Biochemist: The target is a nitrogen regulatory protein of the P-II family from Treponema: MQENVNDSSSKNLVRIEIICSQALEEDFNEEFKNAGVAKRYTKISPVMGAGYSNPHLGDAVWPQLNLMYIIYCDDDEAKKIQDIVVKLRKLFITEGIACFIGRGTEV

The starting antibody Fv, with heavy (HC) and light (LC) chains each numbered sequentially, is: VH: QVQLQQSGPRLVRPSQTLSLTCAISGDSVSNPHTRWSWIRQSPSRGLEWLGRTLVRNRVRNDYAVSVKSRITVNPDTSRNQFTLQLNSVTPEDTALYYCARSSVDDDSLPGKSFDYWGQGTLVTVSS VL: QSALTQPASVSGSPGQSITISCTGTSSNVRYMDLLNWYQQHPDKAPKVLLYEVSKRASGVSSRFSGSKSGNTASLTISGLQAEDQADYHCSSRDSNGDVVFGGGTKLTVL

A model of the two together, with the target as the first chain:
């Protein structure tokens, strides 16, 4: 691969997966809006999984569920989204936030 | 500079509600980058965090498991203050009560330390 | 009950270095990197000295330093002075995410 030329506008995207508590949905949405990123995303909600959180057993008022964002974007947008993940981890240190980054090619 | 000024009654009868107010100057209770907590201190338990409020895109309250069935913390943006209400008190709730601020930002205190404290209010629960 | 264990008292002479320990349990282990230290003089509110184990709060003397090994954090005061006589509290989180404090350590300067 040549380091000087990148034809990524049509093929090479960053794939970002964010998995977090549903309690953080409004926080992510506001940060995305304020930064002008993640305008096109797929969100899966609810999503269940295991982590450090301890759901309140048998309480129908607040079930502990996660959500997942899937975002395909360019490198510059991906950096801004990563900065948002770092910011929210620091704001909400007891909430589990997972973020995975890969590559994808749109066909 | 931030200052926290506490007020409220110092004597409360058992089974009643303990109610304290913390007035804020030099910052806003609705600052989305700060949390506002109540902490108490007694000889038998030492320092004990009770709960907090954060006003960001919504009011988010967190309460210590030990008191969460009896506690309410409310921000009041119009008066720039926040309150503690602790219901059904017993003599074991006798303590020196503090309000305190902590940052939720990426500033020099990101460890969620309590950087400003009120002057303390000794509340006695006795008949 | 506190999950952070501190010695009840320590003492030292002016000019010496002293160390106050703070040991967590399994409920604190993932939060020990967020451990804070507070100084409290009689009839005063606590004042933050260190946060995140070793970072000094604004205006705090470099005589105060912090470290951590495993599940034990340490506050070290070098060049001990009479005004260092106070109570010292460590603070972190438990497994519920609640803020917890150690039982406190009374430092006596002899």
């Amino acid at each position: 691969m040549q380091e000087n030329v990148n034809d990524s506008s049509s093929k090479n995207l960053v794939r970002i997966e964010i998995i977090c508590s549903q309690a953080l949905e409004e926080d992510f949405n506001e940060e995305f809006k304020n930064a002008g990123v993640a305008k096109r995303y797929t969100k899966i909600s609810p999503v269940m999984g295991a982590g450090y959180s301890n759901p309140h057993l048998g309480d129908a008022v607040w079930p502990q569920l996660n959500l997942m964002y899937i975002i395909y974007c360019d490198d510059d947008e991906a950096k801004k989204i990563q900065d948002i993940v770092v910011k929210l981890r620091k704001l909400f240190i007891t909430e589990g936030i997972a973020c995975f980054i890969g590559r994808g090619t749109e066909v | 500079q931030v200052q926290l000024q506490q007020s409220g009654p110092r004597l409360v009868r058992p089974s009643q509600t303990l109610s304290l107010t913390c007035a804020i100057s030099g910052d806003s209770v609705s600052n989305p980058h700060t949390r506002w907590s109540w902490i108490r201190q007694s000889p038998s338990r030492g320092l004990e965090w009770l709960g907090r409020t954060l006003v960001r895109n919504r009011v988010r309250n967190d309460y210590a498991v030990s008191v969460k069935s009896r506690i309410t913390v409310n921000p009041d943006t119009s008066r720039n203050q926040f309150t503690l209400q602790l219901n059904s008190v017993t003599p074991e709730d006798t303590a020196l009560y503090y309000c305190a601020r902590s940052s939720v930002d990426d500033d020099s205190l990101p460890g969620k330390s309590f950087d400003y404290w009120g002057q303390g209010t000794l509340v006695t629960v006795s008949s | 009950q506190s999950a952070l264990t501190q010695p009840a008292s320590v003492s030292g002479s002016p000019g010496q270095s002293i160390t106050i320990s703070c040991t967590g349990t399994s409920s604190n282990v993932r939060y020990m990197d967020l451990l804070n230290w507070y100084q409290q003089h009689p009839d005063k509110a606590p004042k933050v000295l260190l946060y995140e184990v070793s970072k000094r709060a604004s205006g705090v003397s470099s005589r105060f330093s912090g470290s951590k090994s495993g599940n034990t954090a340490s506050l070290t005061i070098s060049g001990l002075q009479a005004e260092d006589q106070a109570d010292y509290h460590c603070s972190s989180r438990d497994s519920n995410g609640d803020v917890v404090f150690g039982g406190g350590t009374k430092l006596t300067v002899l």

Structural biologist: All the structures and binding changes here are computational predictions, not measurements.

Biochemist: What does HC R56S do in the first step?

Structural biologist: HC R56, in CDR-H2, forms salt bridges with target D27 and E31 and lies against target L91. Serine is expected to reduce affinity. No reliable pose emerges, but a short, neutral side chain presumably cannot bridge the two acids.

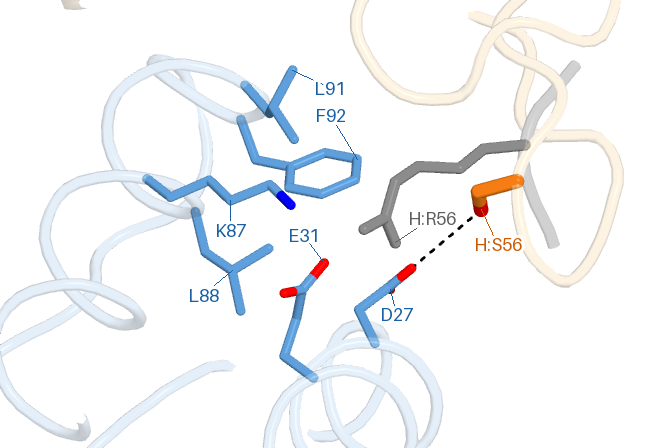
HC R56S near target D27, E31 and L91, with the old side chain gray, the new one orange and target residues blue. Here and below, any dashes link polar atoms that lie close in one sampled model; the text goes by what most predictions agree on, which may be fewer bonds.

Biochemist: And HC R56K, which keeps the charge?

Structural biologist: It replaces the same bridging arginine, and the result is a predicted loss. The pose is again uncertain, though the outcome suggests that charge alone is insufficient.

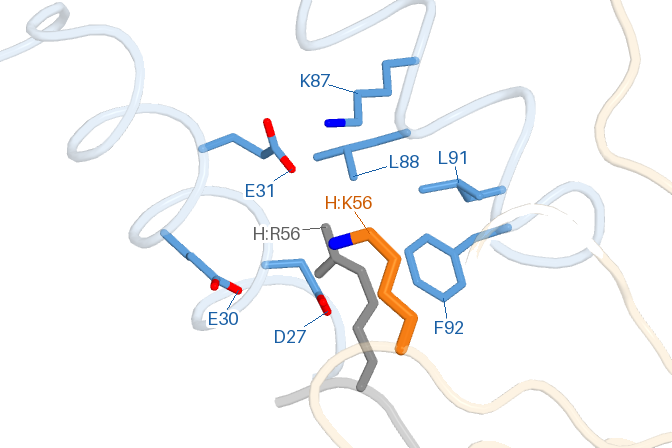
HC R56K beside target D27, E31 and L91.

Biochemist: What happens with HC R60W?

Structural biologist: This CDR-H2 arginine hydrogen-bonds to the backbone of target A23, pairs with D27 and touches F92. Tryptophan is expected to reduce affinity. Its placement is unresolved, but a neutral ring cannot replace the salt bridge.

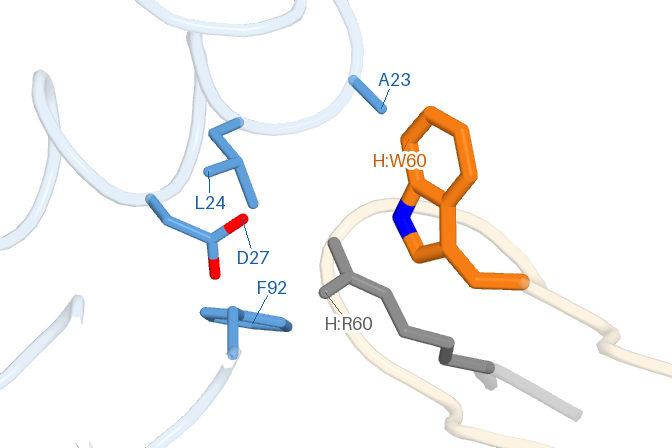
HC R60W near target A23, D27 and F92.

Biochemist: What about HC R35W?

Structural biologist: HC R35, in CDR-H1, hydrogen-bonds to the backbone of target L91. Tryptophan is expected to enhance affinity greatly, so this variant replaces the start as the reference, the design to beat. It keeps that bond and adds packing against target F92, probably because indole combines a hydrogen-bond donor with a broad nonpolar face. HC H33 also gains contacts with target E31 and K87, and HC L54 with target L91, while HC R58 releases target A23 and E26.

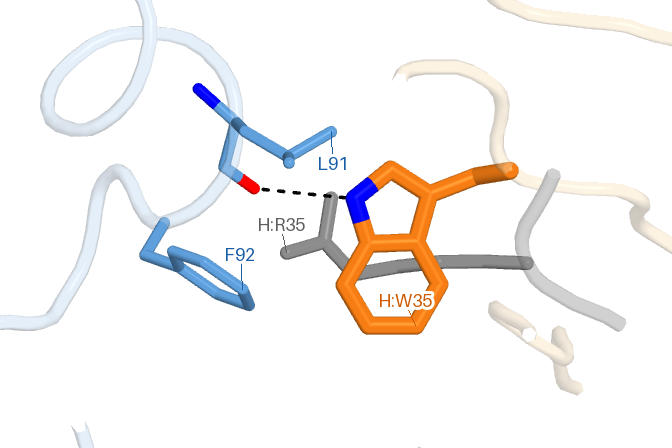
HC R35W with target L91 and F92.

Biochemist: How does HC R56K fare in this background?

Structural biologist: Here the arginine bridges target D27 and E31 and touches both L91 and F92. Lysine brings a large predicted loss. There is no dependable pose, but its single amino group may be unable to span two acids as the flat guanidinium does.

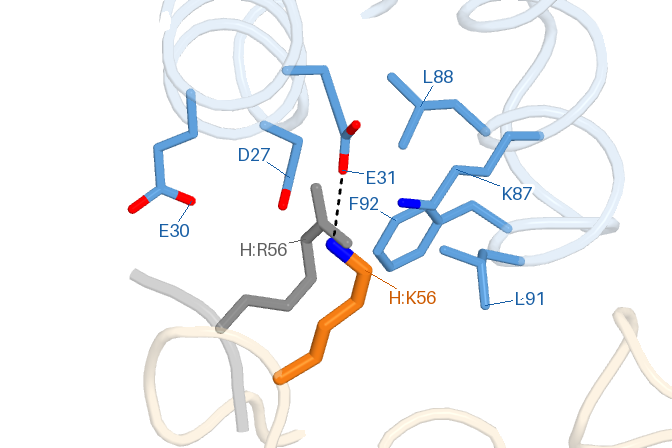
HC R56K among target D27, E31, L91 and F92.

Biochemist: On the light chain, what does LC Y31R do?

Structural biologist: This CDR-L1 tyrosine rests on target I93. The substitution is expected to reduce affinity sharply. Arginine contacts target L57 instead, and HC R60 loses its bond to the backbone of target A23. An aromatic ring probably suits the nonpolar isoleucine better than a charged group does.

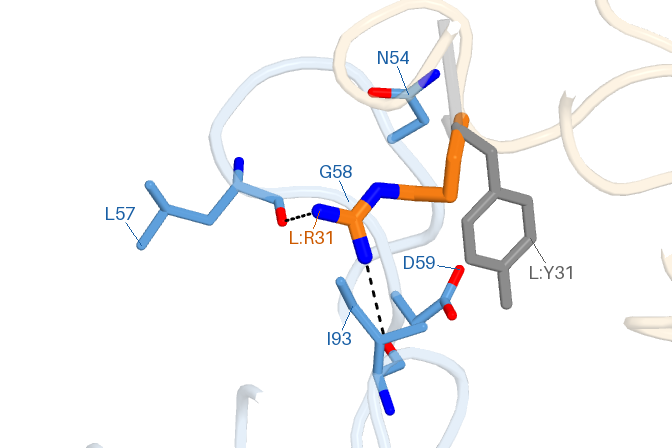
LC Y31R near target L57 and I93, with the old binder laid onto the new pose.

Biochemist: And HC K112V, in CDR-H3?

Structural biologist: In the reference, that lysine has no persistent target contact. Valine gives a predicted gain and is carried forward. It packs against target I93, while HC V104 gains contact with target K87. A compact hydrophobic residue seems a better neighbour for the isoleucine than a flexible, charged one.

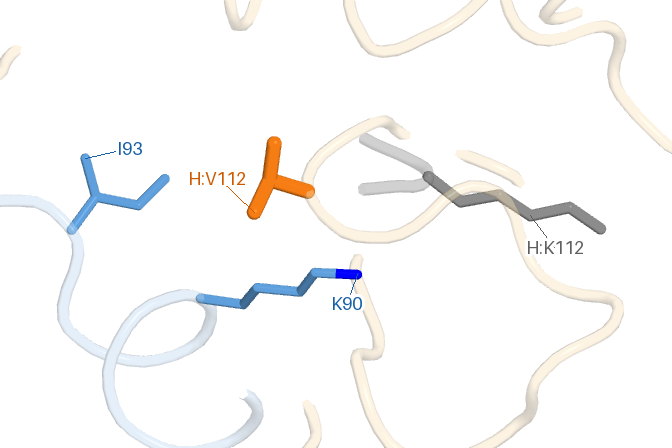
HC K112V near target K90 and I93, with the old binder laid onto the new pose.

Biochemist: What does HC R56Q do?

Structural biologist: The arginine still engages target D27, E31, L91 and F92. The predicted loss is large, and no trustworthy pose results. Glutamine can donate hydrogen bonds but lacks charge, so this site appears to need both arginine's charge and its shape.

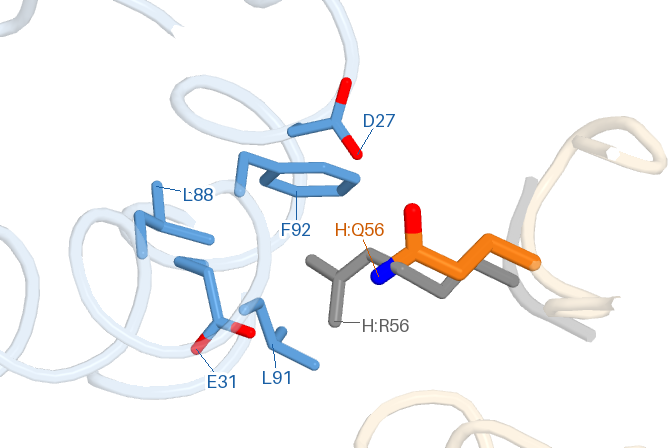
HC R56Q beside target D27, E31, L91 and F92.

Biochemist: How about HC L54R?

Structural biologist: HC L54, in CDR-H2, sits against target L91 and F92. Arginine is expected to reduce affinity greatly. Its contacts cannot be assigned with confidence, but burying a charge against two nonpolar side chains is likely to be costly.

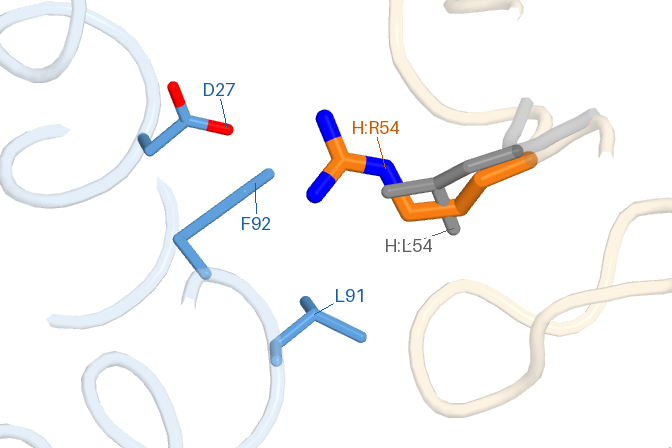
HC L54R near target D27, L91 and F92, with the variant laid onto the earlier design's pose.

Biochemist: And the substitution HC R60H?

Structural biologist: That arginine holds target D27, F92 and the A23 backbone. Histidine produces a predicted loss. Only the F92 contact survives, and HC V112 and LC Y31 both leave target I93. Shorter and mostly neutral, histidine probably cannot supply the polar interactions.

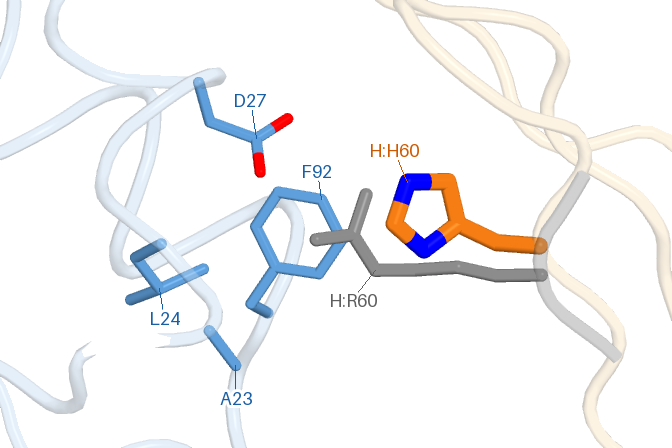
HC R60H with target A23, D27 and F92.

Biochemist: What comes of HC H33W?

Structural biologist: This CDR-H1 histidine hydrogen-bonds to target E31 and lies against E31 and K87. Tryptophan is expected to enhance affinity and joins the reference. It gives up the hydrogen bond but covers target E31, K87, L88 and L91. HC W35 adds packing with target L91, and LC R30 with target P55, although HC V112 and LC Y31 lose target I93. The broader coverage of the helical surface plausibly outweighs those losses.

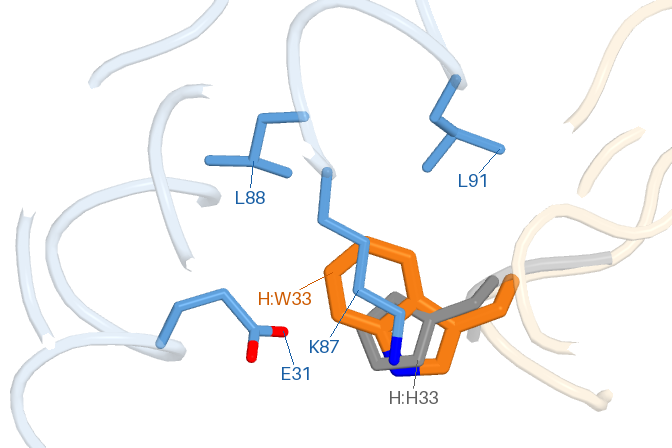
HC H33W among target E31, K87, L88 and L91.

Biochemist: What about LC G97L, in CDR-L3?

Structural biologist: The glycine only grazes target T94. Predicted affinity is essentially unchanged, so the reference stays. Leucine packs against target T94 while LC R30 loses target P55, and the two effects may offset each other.

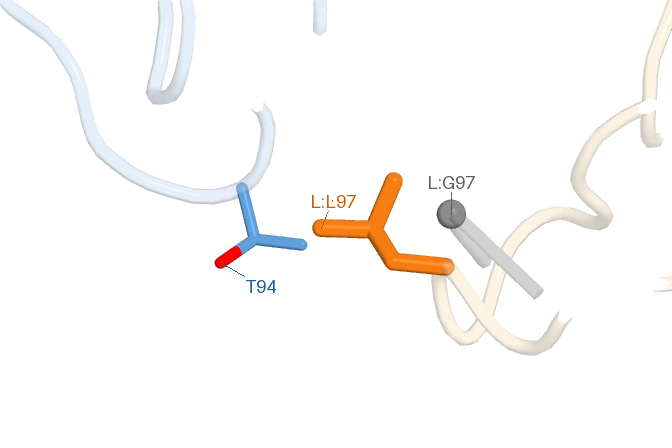
LC G97L beside target T94.

Biochemist: And next door, LC N96Y?

Structural biologist: The asparagine makes no lasting contact with the target. This step is predicted to be neutral and is not kept. Tyrosine finds no stable partner either, which may be why. Elsewhere, HC V112 regains target I93 and LC R30 releases target P55.

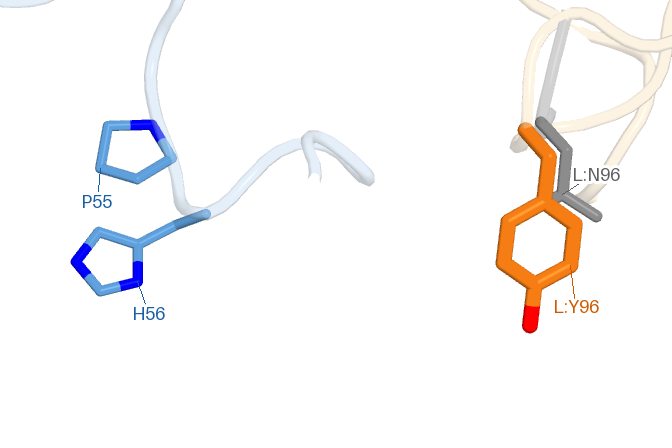
LC N96Y with target P55 and H56.

Biochemist: How does LC R93K fare?

Structural biologist: This CDR-L3 arginine just brushes target I93 and T94. Expected affinity stays about level, and the reference stands. Lysine rests on target T94, and HC G111 forms a backbone-to-backbone hydrogen bond with target K90, while LC R30 leaves target P55. It looks like an even trade of minor contacts.

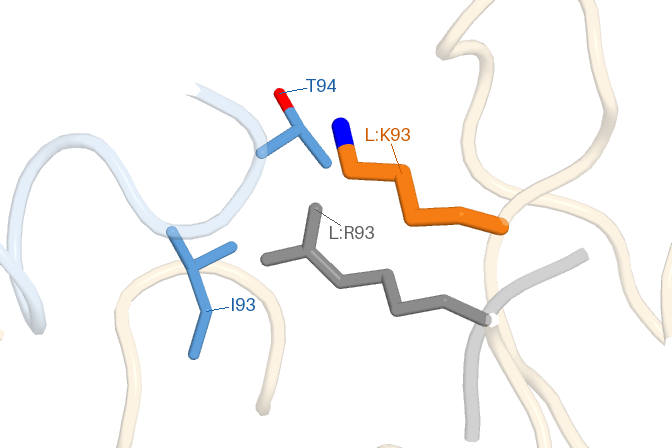
LC R93K near target I93 and T94.

Biochemist: Back on the heavy chain, what does HC L54Y do?

Structural biologist: The leucine contacts target L91 and F92. Tyrosine brings a large predicted loss. It touches the same pair, but HC R56 loses target L91, HC N57 its hydrogen bond to target D27, and LC R30 its contact with target P55. HC R58 does gain a salt bridge with target E26. The bulkier ring probably displaces its neighbours in CDR-H2.

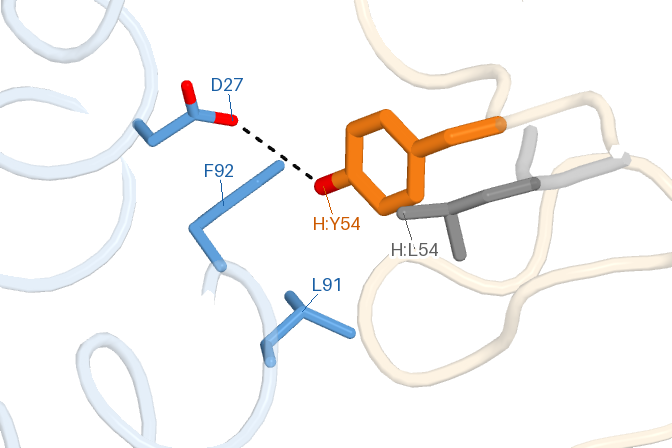
HC L54Y beside target D27, L91 and F92.

Biochemist: And HC W33R?

Structural biologist: The tryptophan spans target E31, K87, L88 and L91. Arginine is expected to reduce affinity. It forms a salt bridge with target E31 and still touches K87, but brings like charges together there and leaves L88 and L91 uncontacted. LC R30 also loses target P55. As with histidine, a polar bond to target E31 seems worth less than broad packing.

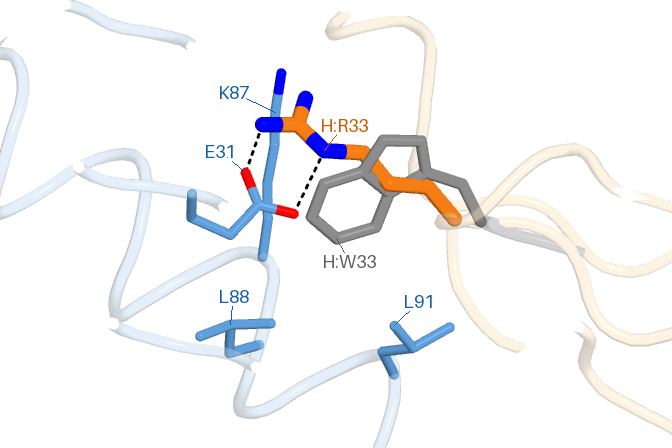
HC W33R with target E31, K87, L88 and L91.

Biochemist: What happens with LC S95R?

Structural biologist: This CDR-L3 serine has no consistent partner on the target. No appreciable change in affinity is predicted, and the substitution is not retained. Arginine merely skims target L57, probably too lightly to matter.

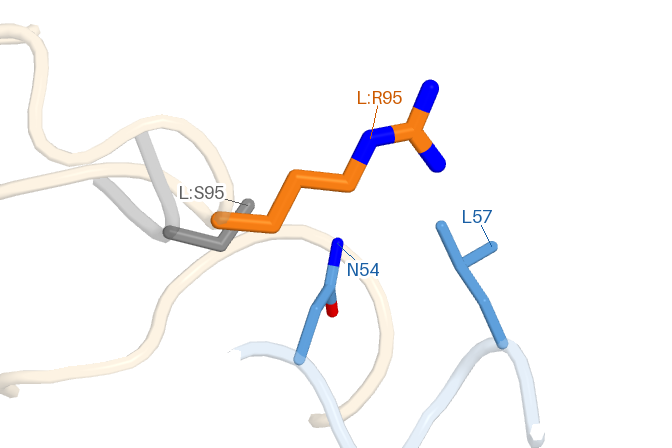
LC S95R near target N54 and L57.

Biochemist: Which design comes out best overall?

Structural biologist: HC R35W + HC K112V + HC H33W, with a large predicted gain over the start and a confidently modelled interface: VH: QVQLQQSGPRLVRPSQTLSLTCAISGDSVSNPWTWWSWIRQSPSRGLEWLGRTLVRNRVRNDYAVSVKSRITVNPDTSRNQFTLQLNSVTPEDTALYYCARSSVDDDSLPGVSFDYWGQGTLVTVSS VL: QSALTQPASVSGSPGQSITISCTGTSSNVRYMDLLNWYQQHPDKAPKVLLYEVSKRASGVSSRFSGSKSGNTASLTISGLQAEDQADYHCSSRDSNGDVVFGGGTKLTVL

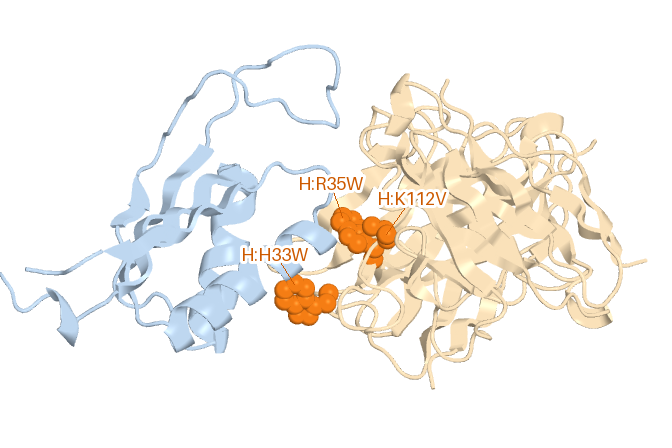
The whole final complex, with the target pale blue, the binder pale orange and the side chains that differ from the start as orange spheres.

Biochemist: So what does this target want from a binder?

Structural biologist: The predictions favor covering the hydrophobic patch around target L91 and F92 while pairing the adjacent acids, D27 and E31. The heavy chain does most of this. Tryptophan suits HC 33 for its breadth and HC 35 for packing plus a backbone hydrogen bond, while leucine fits HC 54. Arginine is preferred at HC 56 and HC 60, where it combines salt bridges with packing, and HC N57 adds a hydrogen bond to target D27.

In CDR-H3, HC V104, D105 and P110 engage the target's K87 and K90 region, though no substitution tests them. Valine is favored over lysine at HC 112, and tyrosine over arginine at LC 31, even though neither keeps its contact with target I93 in the final model.

The predictions argue against replacing HC R56, even with lysine, or exchanging HC R60 for a ring. They also disfavor charge or extra bulk at HC 54 and trading packing for a salt bridge at HC 33. The CDR-L3 substitutions tried make little predicted difference, even when they add a contact.